Biochemist: The target is a carboxypeptidase regulatory-like domain-containing protein from Terriglobus roseus.

Target sequence: MAQQVGPPTGGTSWGLGRGGVSGNEKYLPPPTMRAVQGVVQNSKGEVIKGAMVYLKNERTSKLQSVSVDETGKFRFVQVPLKDDFKLWAQAADKKSPEKVISSFDTKTEVTRDLKVE

Starting minibinder: MSMIRTMRRIVREAFRQYRTLTLGQVNEMLQKIEVKKNNIRDYMRENRLSRRERRMLRRMIRELDRLARMVRRKARRLAQ

This is the structural model for those sequences.
């Protein structure tokens, strides 16, 4: 009888032993991480130099930040799909409304545009 | 944004995902629903809340229960 070796995630361990080899060898694992990106603009649609974008993990309270590039764009990578996040921009003394990145959203690239004022 | 308003937005996002749910997403969605119900229950246990706040959170749990039933029903339709 073929021995069963489950995947690291503790699958069924029932890689079925028939014909010498069994197991679930032909699936791609679901993604676990994603990118969160967008642009930061003022109410007139102009990019805001020096804006910072914050991403807060709502489970762990960890906070990440990036500055926007010269076109007002930002990008976070390696953002866990399983967690919920708050996302907002800050420019000078002004803060954008917060947006939620929900674990119910399954997209591996999420775009959220942020408006300061 | 308060934690309760954040939870409410997450519940709304769950209902949005339901609208585009595919058969392959069903088990994961049911698991996410259970996790969020437990997160709400943990929040209620760990915090001093007004009667209004408790009602809002209990309503969210009931909405998530209803959503789970909707997901199972939709899964049966999709499998036909």
């Amino acid at each position: 009888m073929a021995q069963q070796v489950g995947p690291p995630t503790g699958g069924t361990s029932w890689g079925l032993g028939r014909g010498g080899v069994s197991g679930n060898e032909k699936y791609l694992p679901p993604p676990t991480m994603r990118a969160v990106q967008g642009v930061v603009q003022n109410s007139k649609g102009e990019v805001i130099k020096g804006a910072m974008v914050y991403l807060k993990n709502e489970r762990t309270s960890k906070l990440q930040s990036v500055s926007v590039d010269e076109t007002g764009k930002f990008r976070f990578v390696q953002v866990p799909l399983k967690d919920d996040f708050k996302l907002w921009a800050q420019a000078a003394d002004k803060k954008s409304p917060e947006k939620v990145i929900s674990s119910f959203d399954t997209k591996t690239e999420v775009t959220r545009d942020l408006k300061v004022e | 944004m308060s934690m309760i308003r954040t939870m409410r937005r997450i519940v709304r996002e769950a209902f949005r995902q339901y609208r585009t749910l595919t058969l392959g997403q069903v088990n994961e969605m049911l698991q996410k629903i259970e996790v969020k119900k437990n997160n709400i229950r943990d929040y209620m246990r760990e915090n001093r809340l007004s009667r209004r706040e408790r009602r809002m959170l209990r309503r969210m749990i009931r909405e998530l229960d209803r959503l789970a039933r909707m997901v199972r029903r939709k899964a049966r339709r999709l499998a036909q």

Structural biologist: Every structure and outcome here is computed, with no lab measurement behind it.

Biochemist: Round one makes K32L and K36T in the binder. Lys32 hydrogen-bonds to the backbone of target Ser103, Lys36 forms a salt bridge with target Asp84, and both lie against target Phe104. How does the variant fare against the starting design, our reference?

Structural biologist: Far worse, with no reliable pose predicted. Lysine offers a long hydrocarbon stem and a charged tip, and neither replacement supplies both, though their effects can't be separated.

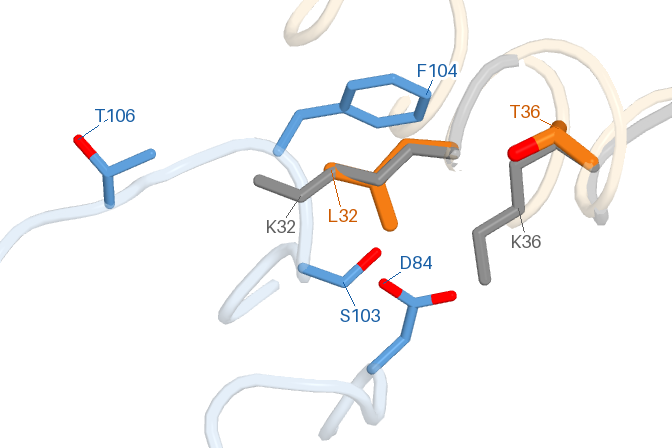
K32L and K36T near target Asp84, Ser103 and Phe104, with old side chains gray, new ones orange and target residues blue. Throughout, dashed lines are the polar contacts of just the one model drawn; only those that persist from model to model count as bonds in the text.

Biochemist: Binder Ile10 rests on target Asp84 and Phe104, and binder Glu13 on target Ser102. Do I10T and E13D favor or disfavor binding?

Structural biologist: They strongly disfavor predicted binding, leaving the pose uncertain. Threonine may be too small and polar beside the aromatic ring, but both positions change.

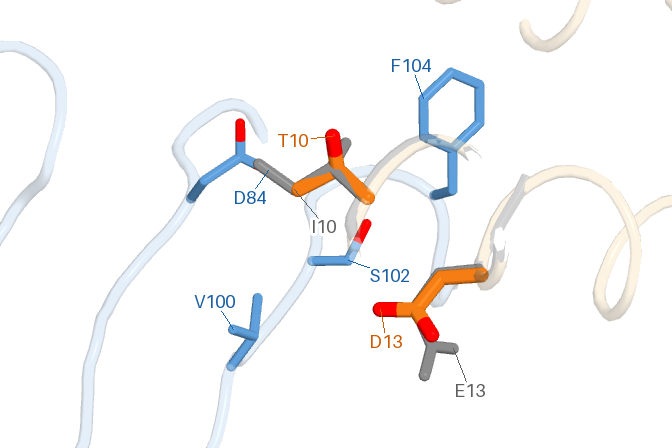
I10T and E13D near target Asp84, Ser102 and Phe104.

Biochemist: Binder Gln17 touches target Phe104, as does the salt-bridging Lys36. Do Q17M and K36L leave the target more firmly bound?

Structural biologist: No, much less firmly in the prediction, which finds no dependable pose. Leucine cannot pair with Asp84, a plausible cost, although methionine could contribute too.

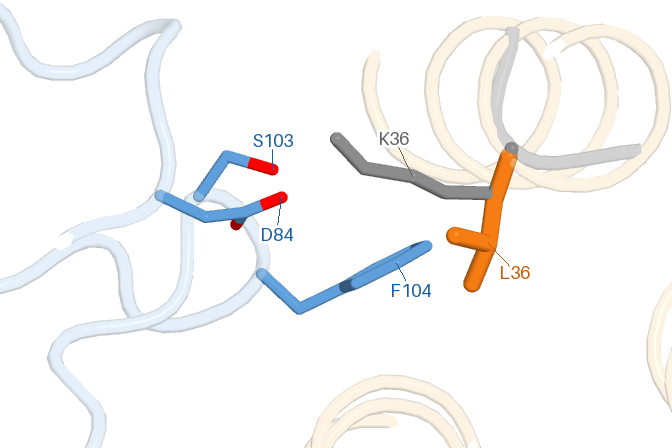
K36L near target Asp84 and Phe104.

Biochemist: Say we make I10V and E13R, changing the binder's contacts with Asp84, Phe104 and Ser102 again. Gain, loss or no real change?

Structural biologist: A large predicted loss, without a convincing pose. Valine shortens the hydrophobic contact and arginine reverses a charge; either might be responsible.

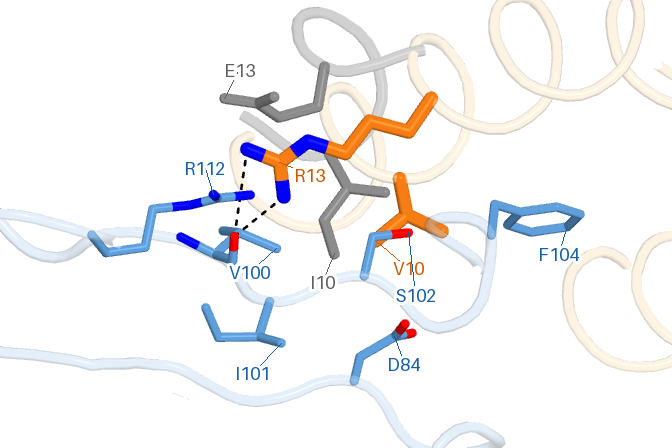
I10V and E13R near target Asp84, Ser102 and Phe104.

Biochemist: Now E13D, at the Ser102 contact, comes with L57A in the binder's third helix, where leucine has no stable target contact. Do they do anything to binding?

Structural biologist: Yes, they strengthen predicted binding, and this becomes the reference. Asp13 still touches Ser102 and Ala57 makes no steady contact, so the contacts don't explain the gain. Since aspartate is acceptable here, I10T looks the likelier culprit in round two.

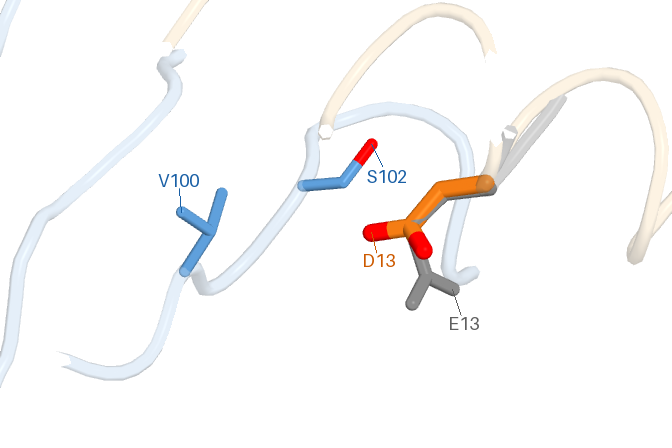
E13D near target Val100 and Ser102.

Biochemist: In this reference, binder Lys32 lies against target Phe104. True or false: K32G strengthens binding.

Structural biologist: False; predicted binding is much weaker and the pose becomes unreliable. This single mutation shows that the position matters. Glycine removes the side chain covering the ring and may also loosen the second helix.

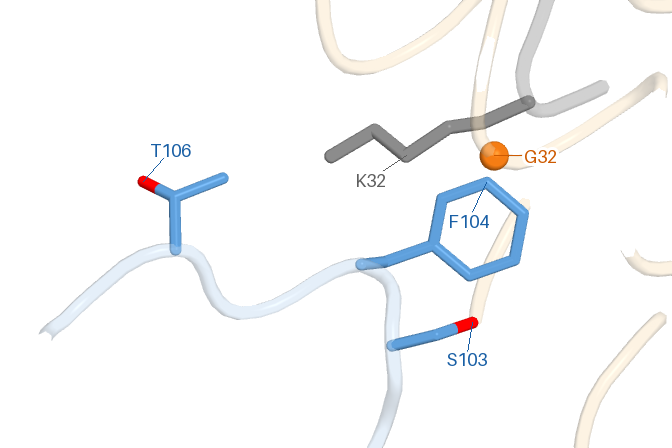
K32G near target Ser103 and Phe104.

Biochemist: Next are M3Q and T6I. Binder Met3 grazes target Glu58, while binder Thr6 hydrogen-bonds to target Lys86. How does this pair compare with the reference?

Structural biologist: It fares worse in the prediction. Gln3 hydrogen-bonds to Lys86, and Ile6 sits against Lys86 and target Val100. However, the Thr6 hydrogen bond is gone, as are those from the backbone of binder Met1 to Lys86 and target Glu98. The new contacts apparently don't compensate.

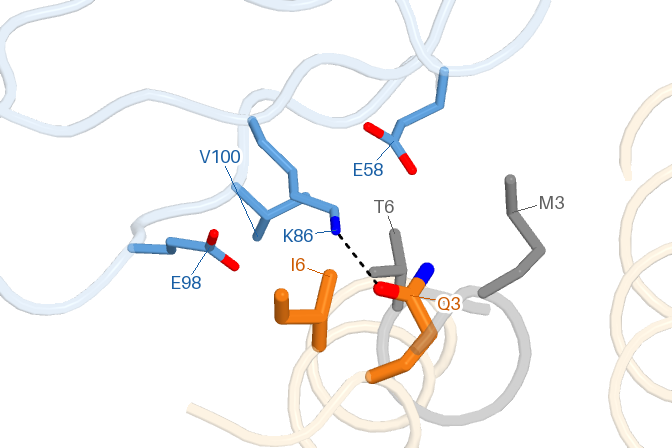
M3Q and T6I near target Glu58, Lys86, Glu98 and Val100.

Biochemist: Binder Ile10 contacts Asp84 and Phe104, whereas binder Thr20 has no regular partner on the target. Do I10L and T20V help or hinder binding?

Structural biologist: They are predicted to hinder it greatly, and no trustworthy pose emerges. Leucine is as hydrophobic as isoleucine but branches differently, so shape may matter, though T20V could also be responsible.

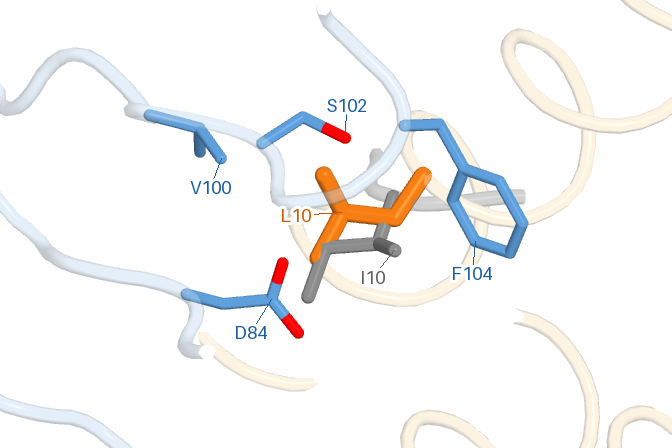
I10L near target Asp84, Val100 and Phe104.

Biochemist: What about S2F and M3Y? Binder Ser2 makes no steady contact, and Met3 only brushes Glu58. Is the target held more firmly?

Structural biologist: No, less firmly, as modelled. Phe2 finds no lasting partner, while Tyr3 meets target Glu58, Arg59 and Asp84, hydrogen-bonding to the last. The pose shifts, and binder Gln17 and Lys32 gain hydrogen bonds to the Phe104 backbone. But Asp13 leaves Ser102 and Met1 again loses its backbone bonds, which may outweigh the additions.

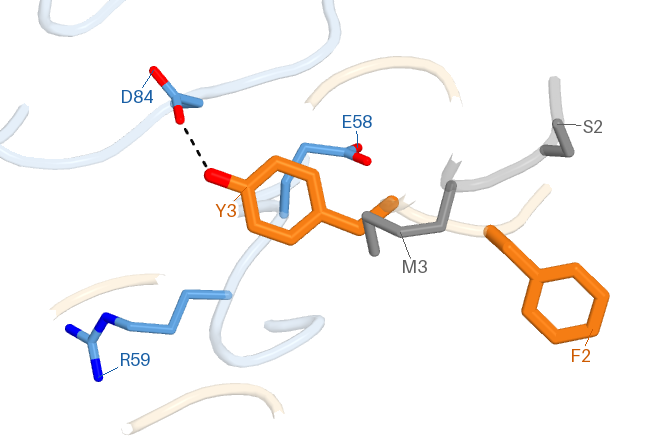
S2F and M3Y with target Glu58, Arg59 and Asp84.

Biochemist: Suppose we introduce M1R and T6Y. Binder Met1 lies against Lys86 and Glu98, bonding to both through its backbone, and Thr6 bonds to Lys86. Gain, loss or neither?

Structural biologist: A large predicted loss, with no well-defined pose. Arginine could in principle keep the backbone bonds, so I suspect its charge near Lys86 or the bulk of tyrosine.

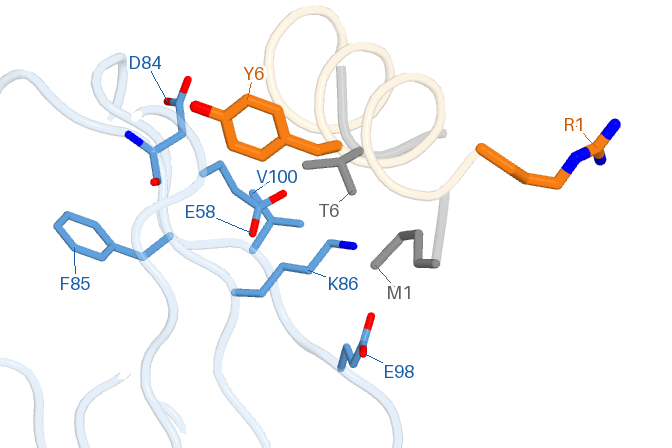
M1R and T6Y near target Lys86, Glu98 and Val100.

Biochemist: Met56, in the binder's third helix, has no consistent contact with the target. Does M56E affect binding at all?

Structural biologist: Yes, predicted binding improves, making this the reference. Glu56 has no steady contact either, but Ile10 now touches target Ser102 and Asp13 hydrogen-bonds to it. The effect is presumably indirect, perhaps because an acid suits this arginine-rich helix.

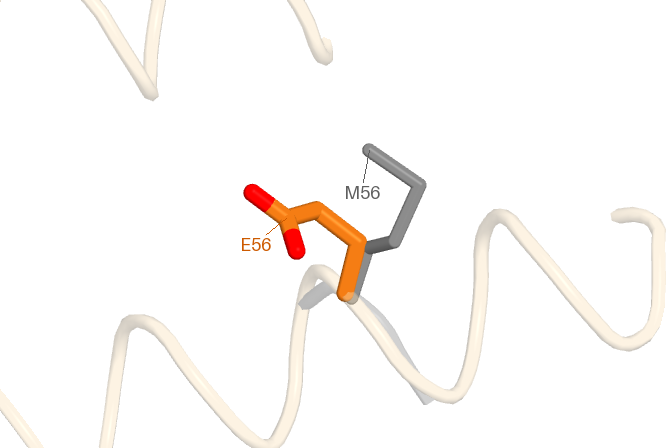
M56E, with no target residue close enough to be drawn.

Biochemist: Neither Arg5 nor Asn39 of the binder steadily touches the target. True or false: R5S with N39E strengthens binding.

Structural biologist: True in the prediction, and both carry forward into the reference. Ser5 makes no steady contact. Gln17 gains one with target Asp105, but Ile10 loses Ser102, and Glu39 and Asp13 sit near like charges on Asp84 and Asp105, respectively. These contacts don't readily explain the improvement.

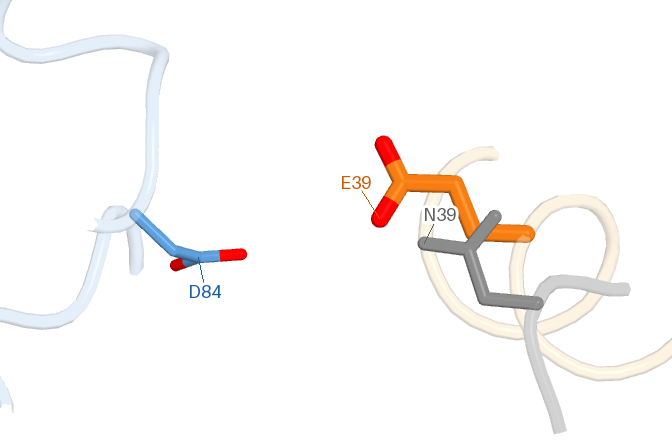
N39E near target Asp84.

Biochemist: Binder Ala14 sits against target Phe104. How does A14P fare against the reference?

Structural biologist: Far worse, by prediction. Pro14 still touches the ring and Thr6 regains a hydrogen bond to Lys86, but Asp13 loses its bond to Ser102 and Gln17 leaves Phe104. Proline lacks the amide hydrogen that helices rely on, so it probably distorts this stretch.

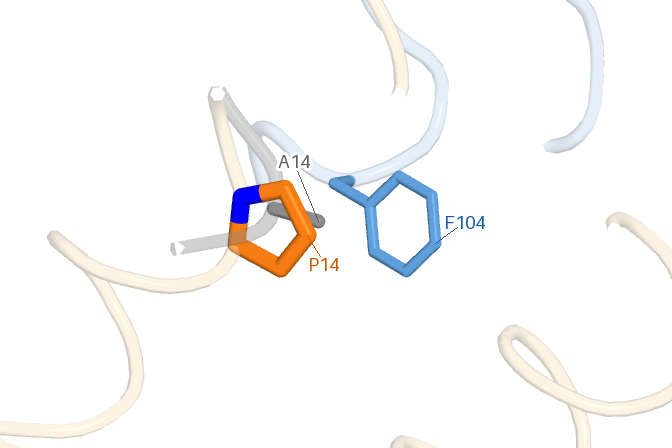
A14P beside target Phe104.

Biochemist: Binder Ile33 also contacts Phe104. Does I33V favor or disfavor binding?

Structural biologist: Neither, as computed, so the reference keeps isoleucine. Val33 still reaches the ring, suggesting that a slightly smaller hydrophobic side chain suffices here.

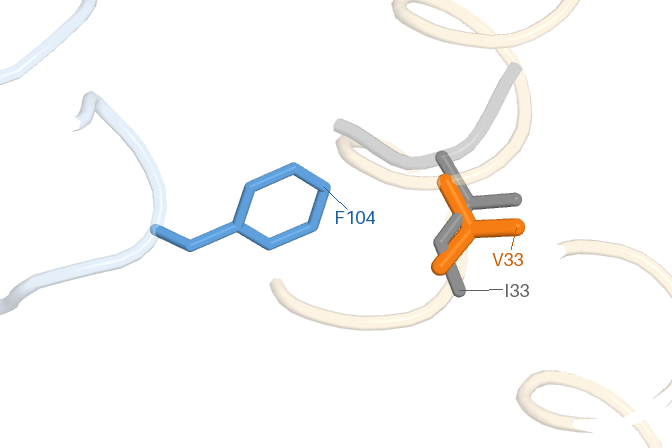
I33V beside target Phe104.

Biochemist: Binder Glu39 lies near the negative charge of target Asp84. Does E39Q give a firmer hold?

Structural biologist: No, it is predicted to hold about as firmly, and Glu39 stays. Neutral Gln39 only skims Asp84. Any repulsion seems minor, and the charge at this position is unlikely to explain the gain in round twelve.

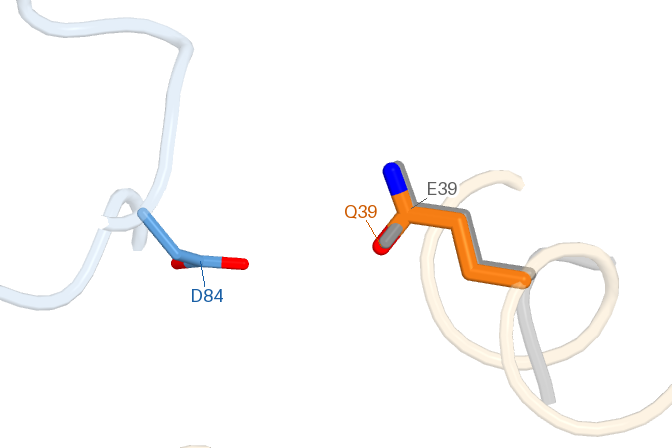
E39Q near target Asp84.

Biochemist: Say we combine I10H and E39Y. Binder Ile10 now contacts Asp84, Val100 and Phe104, with Glu39 still near Asp84. Gain, loss or no change?

Structural biologist: A large predicted loss, with the pose unresolved. A polar ring probably fits poorly in isoleucine's place. Every Ile10 replacement so far accompanies a steep drop, although each comes with a second mutation.

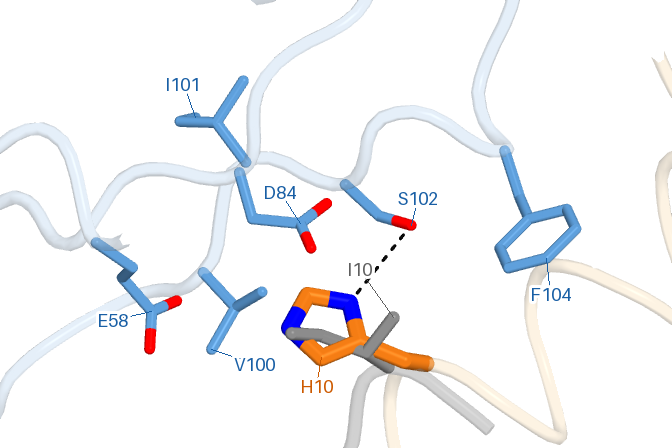
I10H near target Asp84, Val100 and Phe104.

Biochemist: Binder Ala14 and Met29 both rest against Phe104. Do A14D and M29A do anything to binding?

Structural biologist: Yes, they greatly weaken predicted binding, and no credible pose remains. Aspartate would press a charge against the ring, while alanine would withdraw hydrophobic cover. Either could account for it.

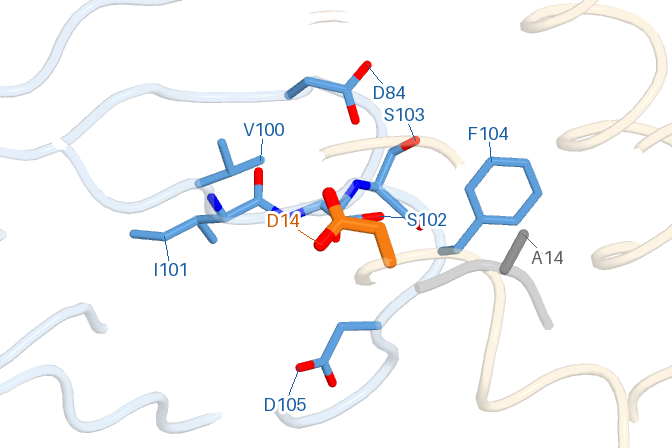
A14D near target Ser102, Phe104 and Asp105.

Biochemist: Which design comes out best overall?

Structural biologist: The one from round twelve, carrying R5S, E13D, N39E, M56E and L57A. Its predicted binding is far better than the starting design's, and its interface is modelled with confidence.

Its sequence: MSMISTMRRIVRDAFRQYRTLTLGQVNEMLQKIEVKKNEIRDYMRENRLSRRERREARRMIRELDRLARMVRRKARRLAQ

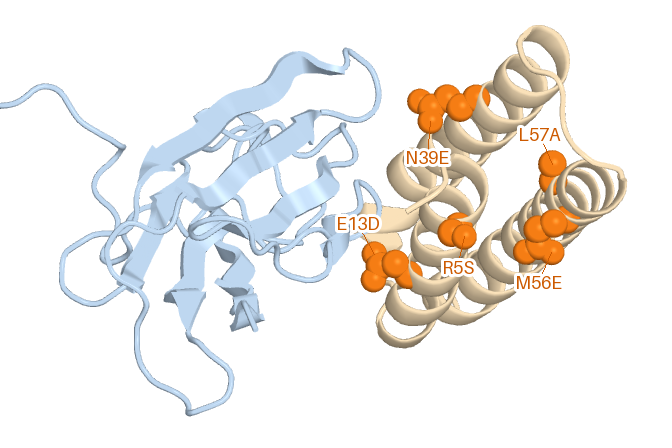
The whole final complex, with the target pale blue, the binder pale orange and side chains that differ from the start as orange spheres.

Biochemist: So what does this target want from a binder?

Structural biologist: The predictions favor enclosing the target's loop residue Phe104 between two helices. The binder uses Ile10, a small Ala14, Met29 and isoleucine or valine at 33, along with Gln17 and the stems of Lys32 and Lys36. Those lysines also reach the Ser103 backbone and Asp84, so long, positively tipped side chains appear to suit both positions.

Around that core, binder Asp13 hydrogen-bonds to Ser102, Arg9 to the Glu98 backbone, and the Met1 backbone to Lys86 and Glu98. Position 39 accepts glutamate or glutamine, and the gains all involve mutations away from the core, with M56E the only one isolated.

The predictions argue against proline at 14 and glycine at 32. Less certainly, since these mutations come in pairs, they discourage replacing Ile10 or Lys36, putting charge at 14, shrinking Met29, or adding N-terminal contacts at the expense of Met1's hydrogen bonds.